Minibinder design against an IrrE N-terminal-like domain

The target is an IrrE N-terminal-like domain-containing protein from Paenibacillaceae, and the sequence used here may be just one domain of it. The binding site spreads across several strands and the loops and helices beside them, mixing hydrophobic and polar side chains.

Target sequence: MAIKQLVNQIVRKYGTNNPFKIASQKNIIVLFEPLGGMMGYFNTYKRIPMIHINEDLDEHDQKYTCAHELGHAFQHRNVNTPFLKRNTLQSIDKIEREANQFAVELLIPDKLLLEGMTIYEAASRCGVPEEVAHLKKPTKRSFWKDDDSYINF

Starting binder, 88 residues: DALDEFIKNADKYKKFFSSDDVDEVVKLMKKLAKAAKKKKGDDDDDDWMSESTFDSLLKVLVFILELKNPKSLKSFISFLRRILKKLQ

Predicted complex (target, then binder):
């Protein structure tokens, strides 16, 4: 719920769900470099936020990686590293799960599922790995706007 | 200064990058250096350009050029164009 709301606000603010365009408008530098078995990472160098993407990934995986690292940029930017080390396994798993959930919510529009597409068809169409497709949260009651009323409570 | 020294040595990167891209990033960094000295009074959601921010961007540029990846340089050029548009 909270991550879906954040993503919806971001898409409304930036007018796109393309993670590369969002990163650009957020003044985040996106770099492509050799990273071996790592898909990517996010860091900040002297106030300059940067997303690093493995140059050897195919186009879909690079797009997913960018969306995942944007999740860190929007949700985990100022996390204190020494504190995280003392709460490591659960906090690290949670942080990566939240970044994956952010990416899945960003890349798969709710509309595709509401129109009857299966989550696996939608993930494939949107470049989301099958392994994380289950993180997509459903909108339990589709709401059609006939005025400004919404289901949001 | 650091920008002048970078410019003096920039031609060596034309071995790995297109001359147009190297020339463009040099041009953009020169414009950015001028903007960093000229303090803007407008409120901006992003940061205005400071000399410290400029120095950091120059170090990032050198890092990108040493990666020898044309896609990263093109991404950085697009980023610089966007920043300059907001400052001007």
């Amino acid at each position: 719920m909270a991550i879906k709301q954040l993503v919806n606000q971001i898409v409304r603010k930036y007018g796109t769900n393309n993670p590369f365009k969002i990163a650009s408008q957020k003044n985040i530098i996106v770099l492509f470099e050799p990273l071996g078995g790592m898909m990517g990472y996010f860091n900040t160098y002297k106030r300059i936020p940067m997303i690093h993407i493995n140059e050897d990934l195919d186009e879909h995986d690079q797009k997913y990686t960018c969306a995942h690292e944007l999740g860190h940029a929007f949700q985990h930017r100022n996390v204190n590293t020494p504190f995280l080390k003392r709460n490591t396994l659960q906090s690290i798993d949670k942080i990566e799960r939240e970044a994956n959930q952010f990416a899945v919510e960003l890349l798969i529009p709710d509309k595709l599922l509401l129109e009857g597409m299966t989550i696996y068809e939608a993930a494939s169409r949107c470049g989301v790995p099958e392994e994380v497709a289950h993180l997509k949260k459903p909108t339990k009651r589709s709401f059609w706007k006939d005025d400004d009323s919404y289901i949001n409570f | 200064d650091a920008l002048d020294e970078f410019i003096k040595n920039a031609d060596k990167y034309k071995k790995f990058f297109s001359s147009d891209d190297v020339d463009e990033v040099v041009k953009l960094m020169k414009k950015l250096a001028k903007a960093a000295k000229k303090k803007k009074g407008d409120d901006d959601d992003d940061d205005w350009m400071s000399e410290s921010t400029f120095d950091s961007l120059l170090k990032v540029l050198v890092f990108i050029l040493e990666l020898k990846n044309p896609k990263s340089l093109k991404s950085f050029i697009s980023f610089l164009r966007r920043i300059l548009k907001k400052l001007q």

All structures and binding effects described here come from computation, and none has been measured in the laboratory.

The binder meets the target mainly through helices 3 and 4. Helix 3 lies against target L31, E33 and the stretch from Y45 to I48, while helix 4 runs along target S24 to F32. Each variant is built on and compared with the parent sequence, meaning the best design up to that point. Substitutions always refer to the binder.

1. S52E/L57V changes two residues in helix 3. S52 has no stable contact with the target, while L57 rests against target I48. The pair is favored by the calculation and becomes the parent sequence. E52 also has no stable contact, and the shorter V57 only grazes I48, so the contacts do not explain the gain, and neither substitution can be credited alone.

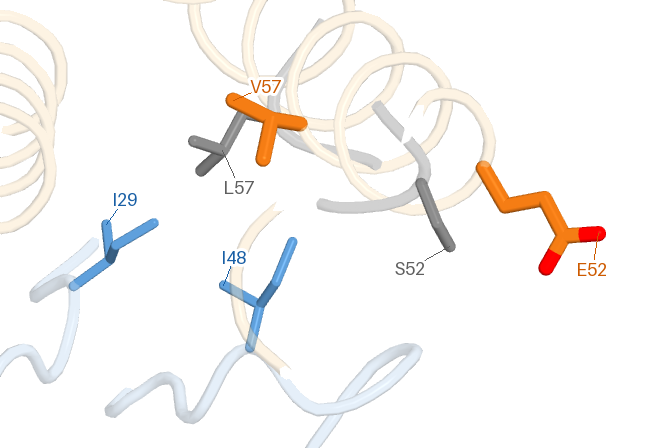
S52E/L57V near target I29 and I48, with old side chains in gray, new ones in orange and target residues in blue. Here and below, any dashes link polar atoms that lie close in one sampled model; the text counts only contacts that most of the models share.

2. S56Q lengthens a small polar residue in helix 3 that sits against target K46. Predicted binding is greatly reduced, and S56 stays. Q56 still touches K46, so no lost contact accounts for the result. One possibility is that the longer glutamine is hard to accommodate so close to the target loop.

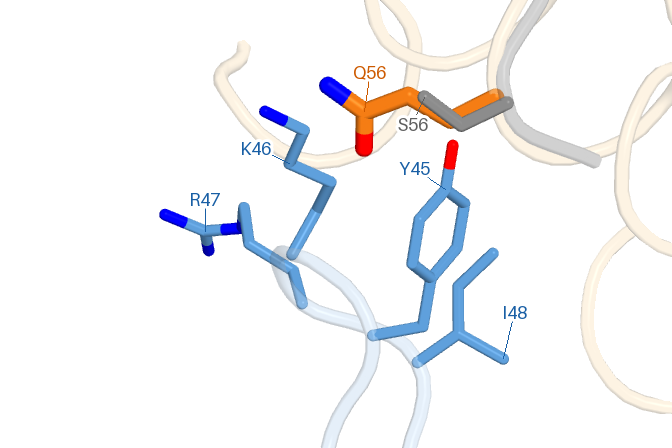
S56Q with target Y45, K46, R47 and I48.

3. V60E/S75T alters both interface helices. Binder V60 contacts target Y45, and binder S75 lies against target V30 and hydrogen-bonds to its backbone. The calculation strongly disfavors this variant, which is dropped. It yields no reliable model of the complex. A charged glutamate is probably a poor match for the hydrophobic surface around Y45, though the added methyl group of T75 could also interfere.

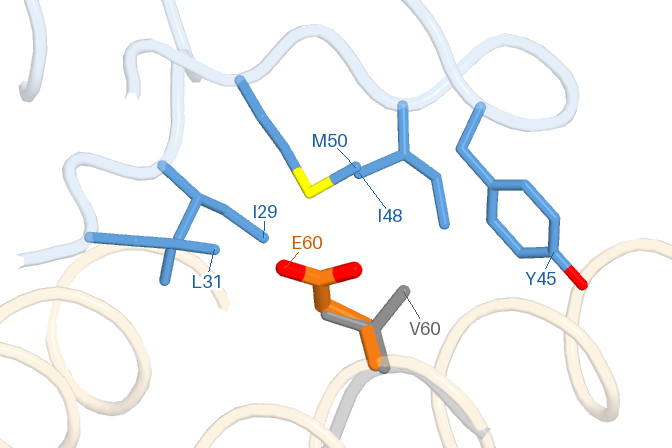
V60E, with the variant overlaid on the parent's pose, near target I29, L31, Y45, I48 and M50.

4. N69R/R82A replaces two hydrogen-bonding residues. N69, in the loop between the interface helices, touches target F32 and bonds to target E55. R82, in helix 4, bonds to the backbone of target S24 and lies along Q25 and N27. The combination is computed to be unfavorable and is not kept. R69 only brushes target P34, and A82 hardly reaches N27. The binder shifts, losing contacts from its F63 and S72 to target L31 and from its L67 to target E33. The lost hydrogen bonds may have helped hold it in register.

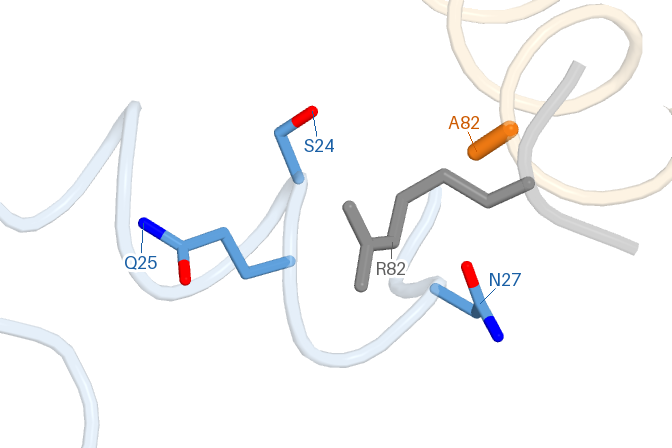
R82A with target S24, Q25 and N27.

5. N69F/F76K puts an aromatic ring in place of the loop asparagine that contacts target F32 and E55, and a lysine in place of the helix 4 phenylalanine that rests on target I29. This is expected to reduce affinity sharply, so the parent sequence stands. The binder cannot be placed with confidence. Either change could be responsible, since phenylalanine cannot reproduce the hydrogen bond to E55 and lysine brings a charge toward a hydrophobic side chain.

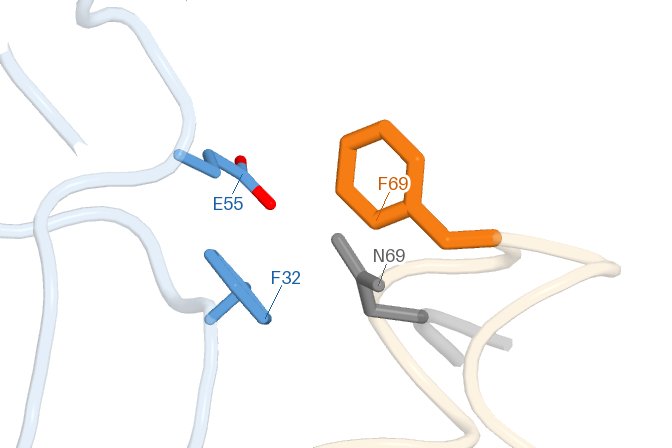
N69F with target F32 and E55.

6. L67F/R82I changes the helix 3 leucine that lies against target E33, along with the arginine bonded to the backbone of target S24. Predicted binding is reduced, and both substitutions are discarded. F67 contacts target P34 in place of E33. I82 still touches S24 and Q25 but has no side-chain donor for the hydrogen bond. Binder K59 also comes near target K46, a like charge. Any of these may contribute.

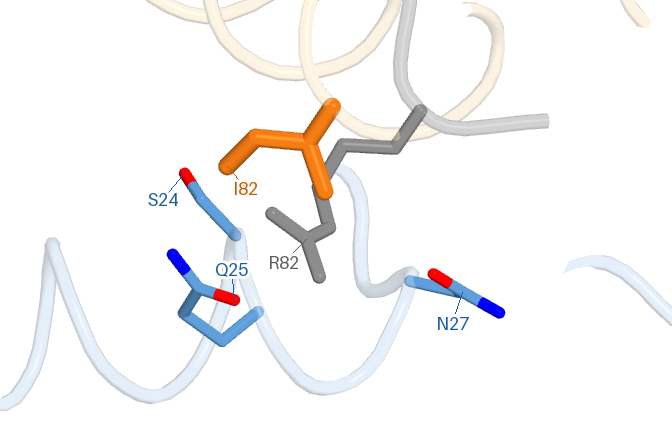
R82I with target S24, Q25 and N27.

7. V57A/L67A shortens two hydrophobic residues in helix 3, of which V57 lightly touches target I48 and L67 contacts target E33. The result is computed to be highly unfavorable and is not carried forward. A57 keeps a marginal contact with I48, whereas A67 has no lasting partner. A new hydrogen bond from binder N69 to the backbone of target F32 does not compensate. Lost packing at position 67 is a plausible cause, although the two alanines might also weaken the binder's own core.

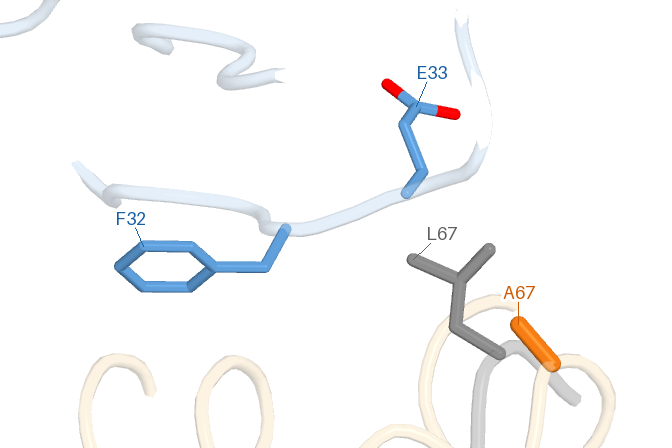
L67A with target F32 and E33.

8. V57T/K71R makes two conservative exchanges. V57 is at the fringe of target I48, and K71, in helix 4, lies against target F32 and hydrogen-bonds to target Q62. Predicted binding is essentially unchanged, and the parent sequence is retained. Both new residues repeat the old contacts. Threonine has nearly the shape of valine, and arginine, like lysine, offers a long stem with a hydrogen-bond donor at the tip, which probably explains the tolerance.

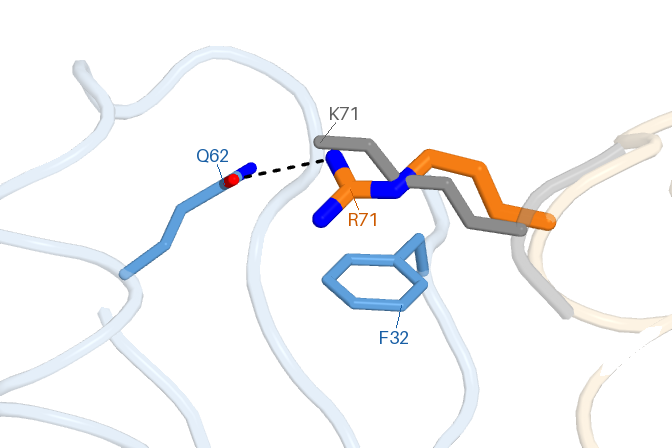
K71R with target F32 and Q62.

9. V60I/S72V enlarges the valine that contacts target Y45 and replaces a serine in helix 4. S72 sits against target L31 and hydrogen-bonds to the backbone of target F32. The variant is heavily disfavored by the calculation and is set aside. No dependable binding arrangement emerges. Valine lacks the hydroxyl needed for the backbone bond, but this pair alone cannot show which substitution is responsible.

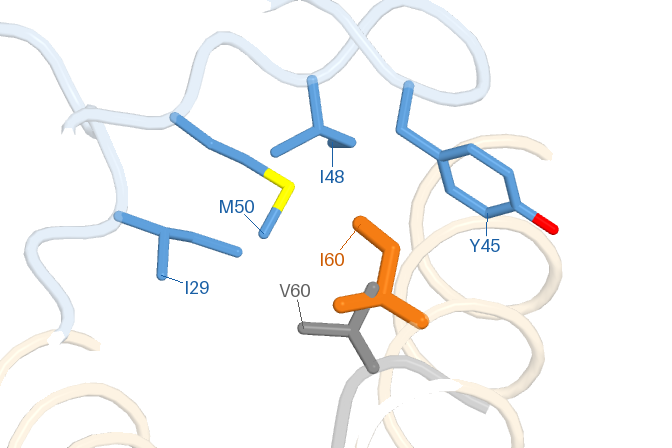
V60I with target I29, Y45, I48 and M50.

10. S72I/S75F exchanges two helix 4 serines for large hydrophobic residues. In the parent sequence they hydrogen-bond to the backbone of target F32 and V30, respectively. A large reduction in affinity is expected, and the serines stay. The model does not settle on a trustworthy complex. The likely difficulty is that both hydroxyls disappear while bulk is added where the helix runs close to the target strand.

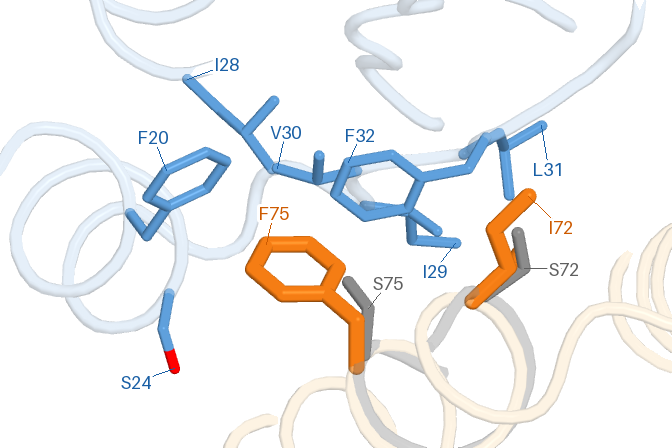
S72I/S75F, with the variant overlaid on the parent's pose, near target residues including V30, L31 and F32.

11. S72V changes only the serine that touches target L31 and bonds to the backbone of target F32. It is computed to be very unfavorable and is not adopted. Again the binder's position is uncertain. This substitution is therefore sufficient to account for the loss in variant 9, which leaves the effect of V60I open. Position 72 appears to need a hydroxyl, a small unbranched side chain, or both.

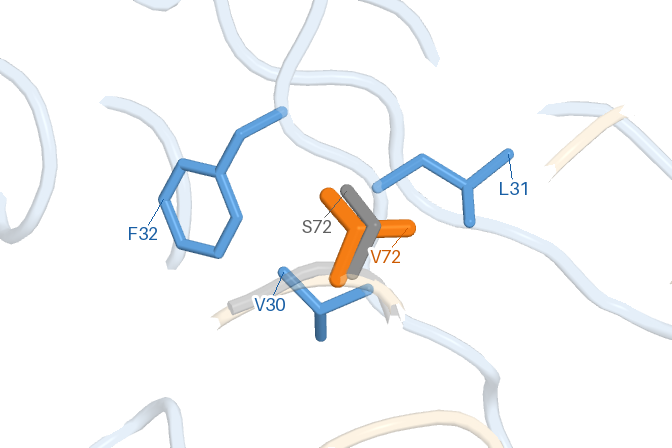
S72V, with the variant overlaid on the parent's pose, near target V30, L31 and F32.

12. F76L trims the helix 4 aromatic residue resting against target I29 to an aliphatic one. Predicted binding is improved, and F76L joins the parent sequence. L76 makes only light contact with I29, but elsewhere binder T53 gains a hydrogen bond to target R47 and binder S56 meets target Y45. The smaller residue may let helix 3 seat better, even though binder K59 now lies near the positive charge of target K46.

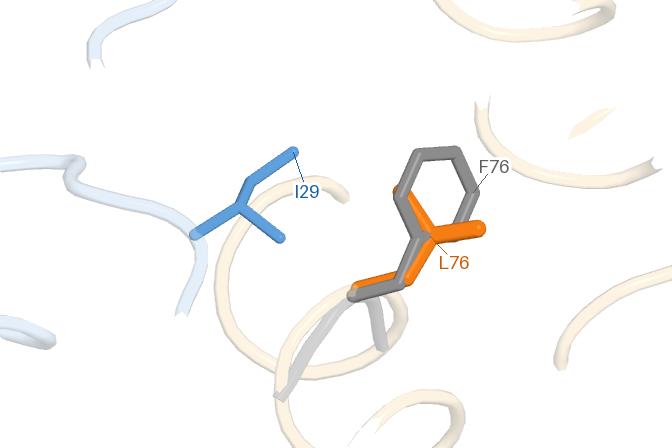
F76L with target I29.

13. S75L replaces the serine that touches target V30 and hydrogen-bonds to its backbone. The calculation disfavors it, so S75 remains. L75 contacts V30 and F32, and binder V60, L76 and F79 pick up further packing. However, the backbone bond is gone, as are the salt bridge from binder D47 and the hydrogen bond from binder T53, both to target R47. The extra hydrophobic contact apparently fails to repay these polar losses.

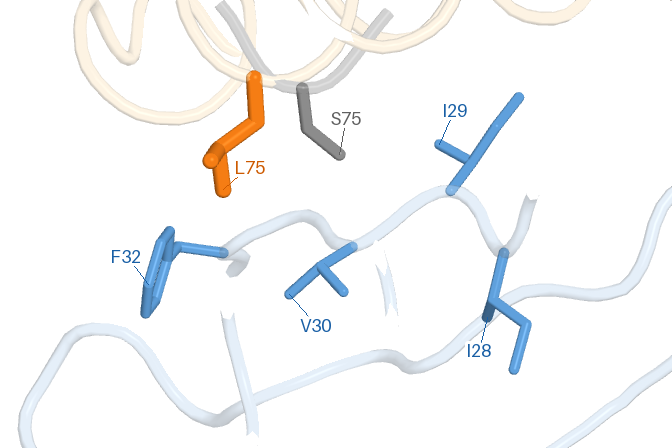
S75L with target I28, I29, V30 and F32.

14. I64Q/R82S changes the helix 3 isoleucine lying against target L31 and the arginine that reaches target S24, Q25 and N27. Predicted binding is severely reduced, and the variant is abandoned. There is no credible model from which to read new contacts. Glutamine probably suits L31 poorly, and serine is likely too short to stand in for arginine, but the two effects cannot be separated.

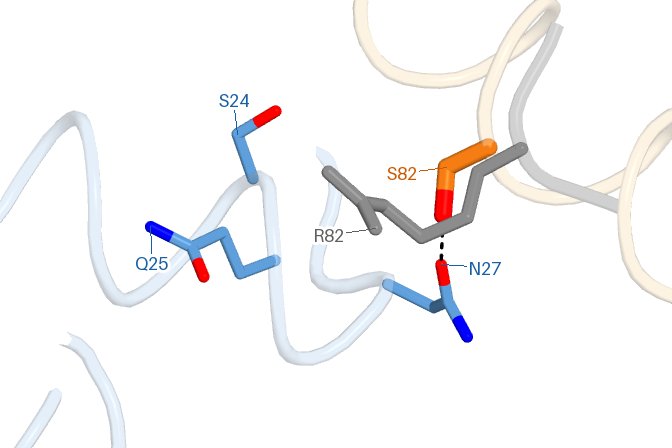
R82S with target S24, Q25 and N27.

15. E52L/F79M alters a glutamate that now just grazes target K46 and a helix 4 phenylalanine that contacts target N27, I29 and I48. The pair is expected to reduce affinity substantially and is not kept. The calculation finds no convincing way to dock the binder. Flexible methionine may fill the space less well than a rigid ring, and removing the negative charge near K46 could add to the loss.

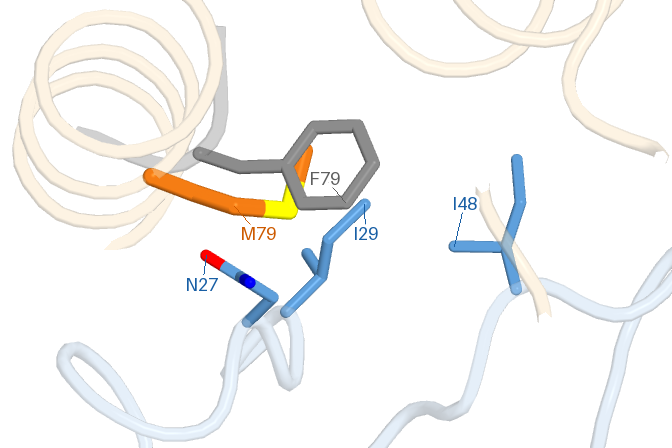
F79M with target N27, I29 and I48.

16. V57Y/L67Y introduces two tyrosines into helix 3, where V57 skims target I48 and L67 contacts target E33. This variant is strongly disfavored by the calculation, leaving the parent sequence as it is. Y57 makes fuller contact with I48, and Y67 meets target P34, as F67 does in variant 6. Meanwhile binder D47 and T53 lose their polar bonds to target R47. The bulky rings may displace the helix enough to break them.

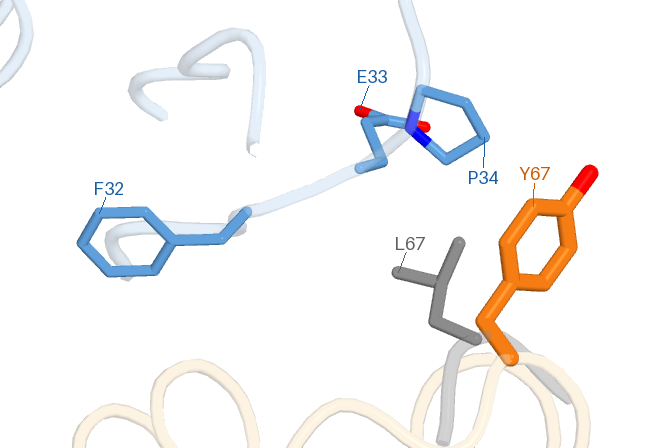
L67Y with target F32, E33 and P34.

17. K59L/F79W removes the helix 3 lysine near the like charge of target K46 and enlarges the ring that contacts target N27, I29 and I48. The combination is computed to be markedly unfavorable and is dropped. L59 has only a glancing contact with target Y45. W79 hydrogen-bonds to the backbone of N27 and touches N27, I28 and I29, but no longer I48. Binder S75 loses its packing against target V30, and binder S78 its hydrogen bond to target S24. Tryptophan may disturb the seating of helix 4, outweighing any relief of charge repulsion.

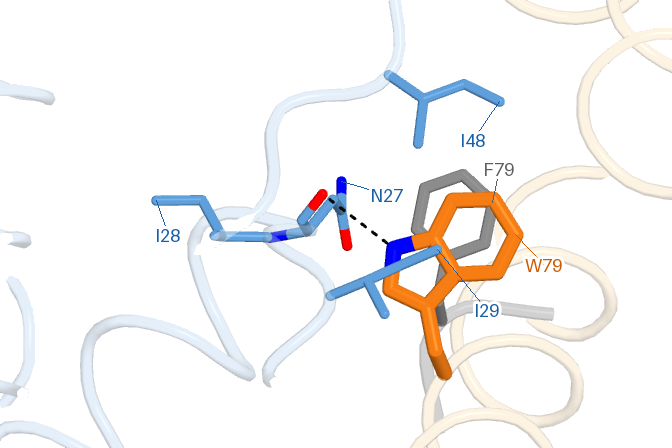
F79W with target N27, I28, I29 and I48.

18. V60I/K71R adds a carbon to the valine against target Y45 and exchanges the lysine that contacts target F32 and Q62. The pair is expected to enhance affinity and becomes the parent sequence. I60 reaches target I29, I48 and M50 as well as Y45, while R71 preserves the lysine's contacts. Better filling of this hydrophobic patch is the likely explanation, particularly as K71R brings no evident gain in variant 8, although neither substitution is tested alone.

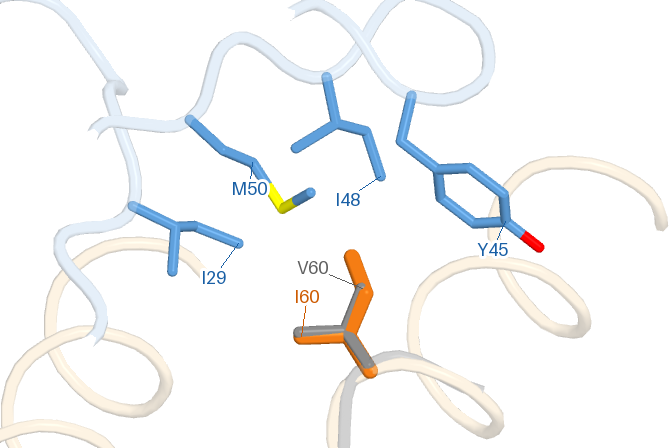
V60I with target I29, Y45, I48 and M50.

The best design overall is variant 18, which carries S52E/L57V/V60I/K71R/F76L. Its predicted binding is greatly improved over the starting binder, and its interface is modelled with confidence.

Final sequence: DALDEFIKNADKYKKFFSSDDVDEVVKLMKKLAKAAKKKKGDDDDDDWMSEETFDSVLKILVFILELKNPRSLKSLISFLRRILKKLQ

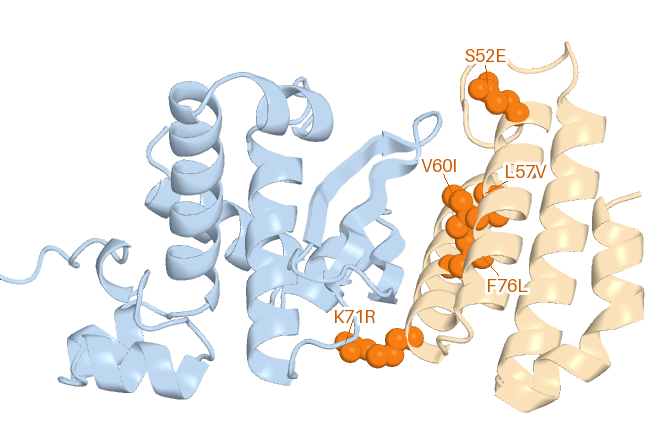
The final complex, with the target in pale blue, the binder in pale orange and side chains that differ from the start as orange spheres.

Against this target, the predictions favor closely fitted hydrophobic residues over the strands. Binder I60 covers target I29, Y45, I48 and M50, binder F63 and I64 cover L31, binder L67 lies against E33, and binder F79 spans N27, I29 and I48. More bulk is not reliably helpful. Leucine is preferred to phenylalanine at binder position 76, and variants with aromatics at 57 or 67, or tryptophan at 79, are disfavored. So are those with alanine at 67, methionine at 79, or a charged or polar residue at 60, 64 or 76, though all of these come with a second substitution.

The predictions also favor keeping the polar contacts along helix 4. Binder positions 72 and 75 are best served by serines, which hydrogen-bond to the target backbone at F32 and V30, and hydrophobic replacements are to be avoided there. Position 71 accepts lysine or arginine to reach target F32 and Q62. On evidence from paired substitutions only, asparagine is worth keeping at 69, as is arginine at 82 for its bond to the backbone of target S24. In helix 3, position 56 beside target Y45 and K46 favors the small serine over glutamine.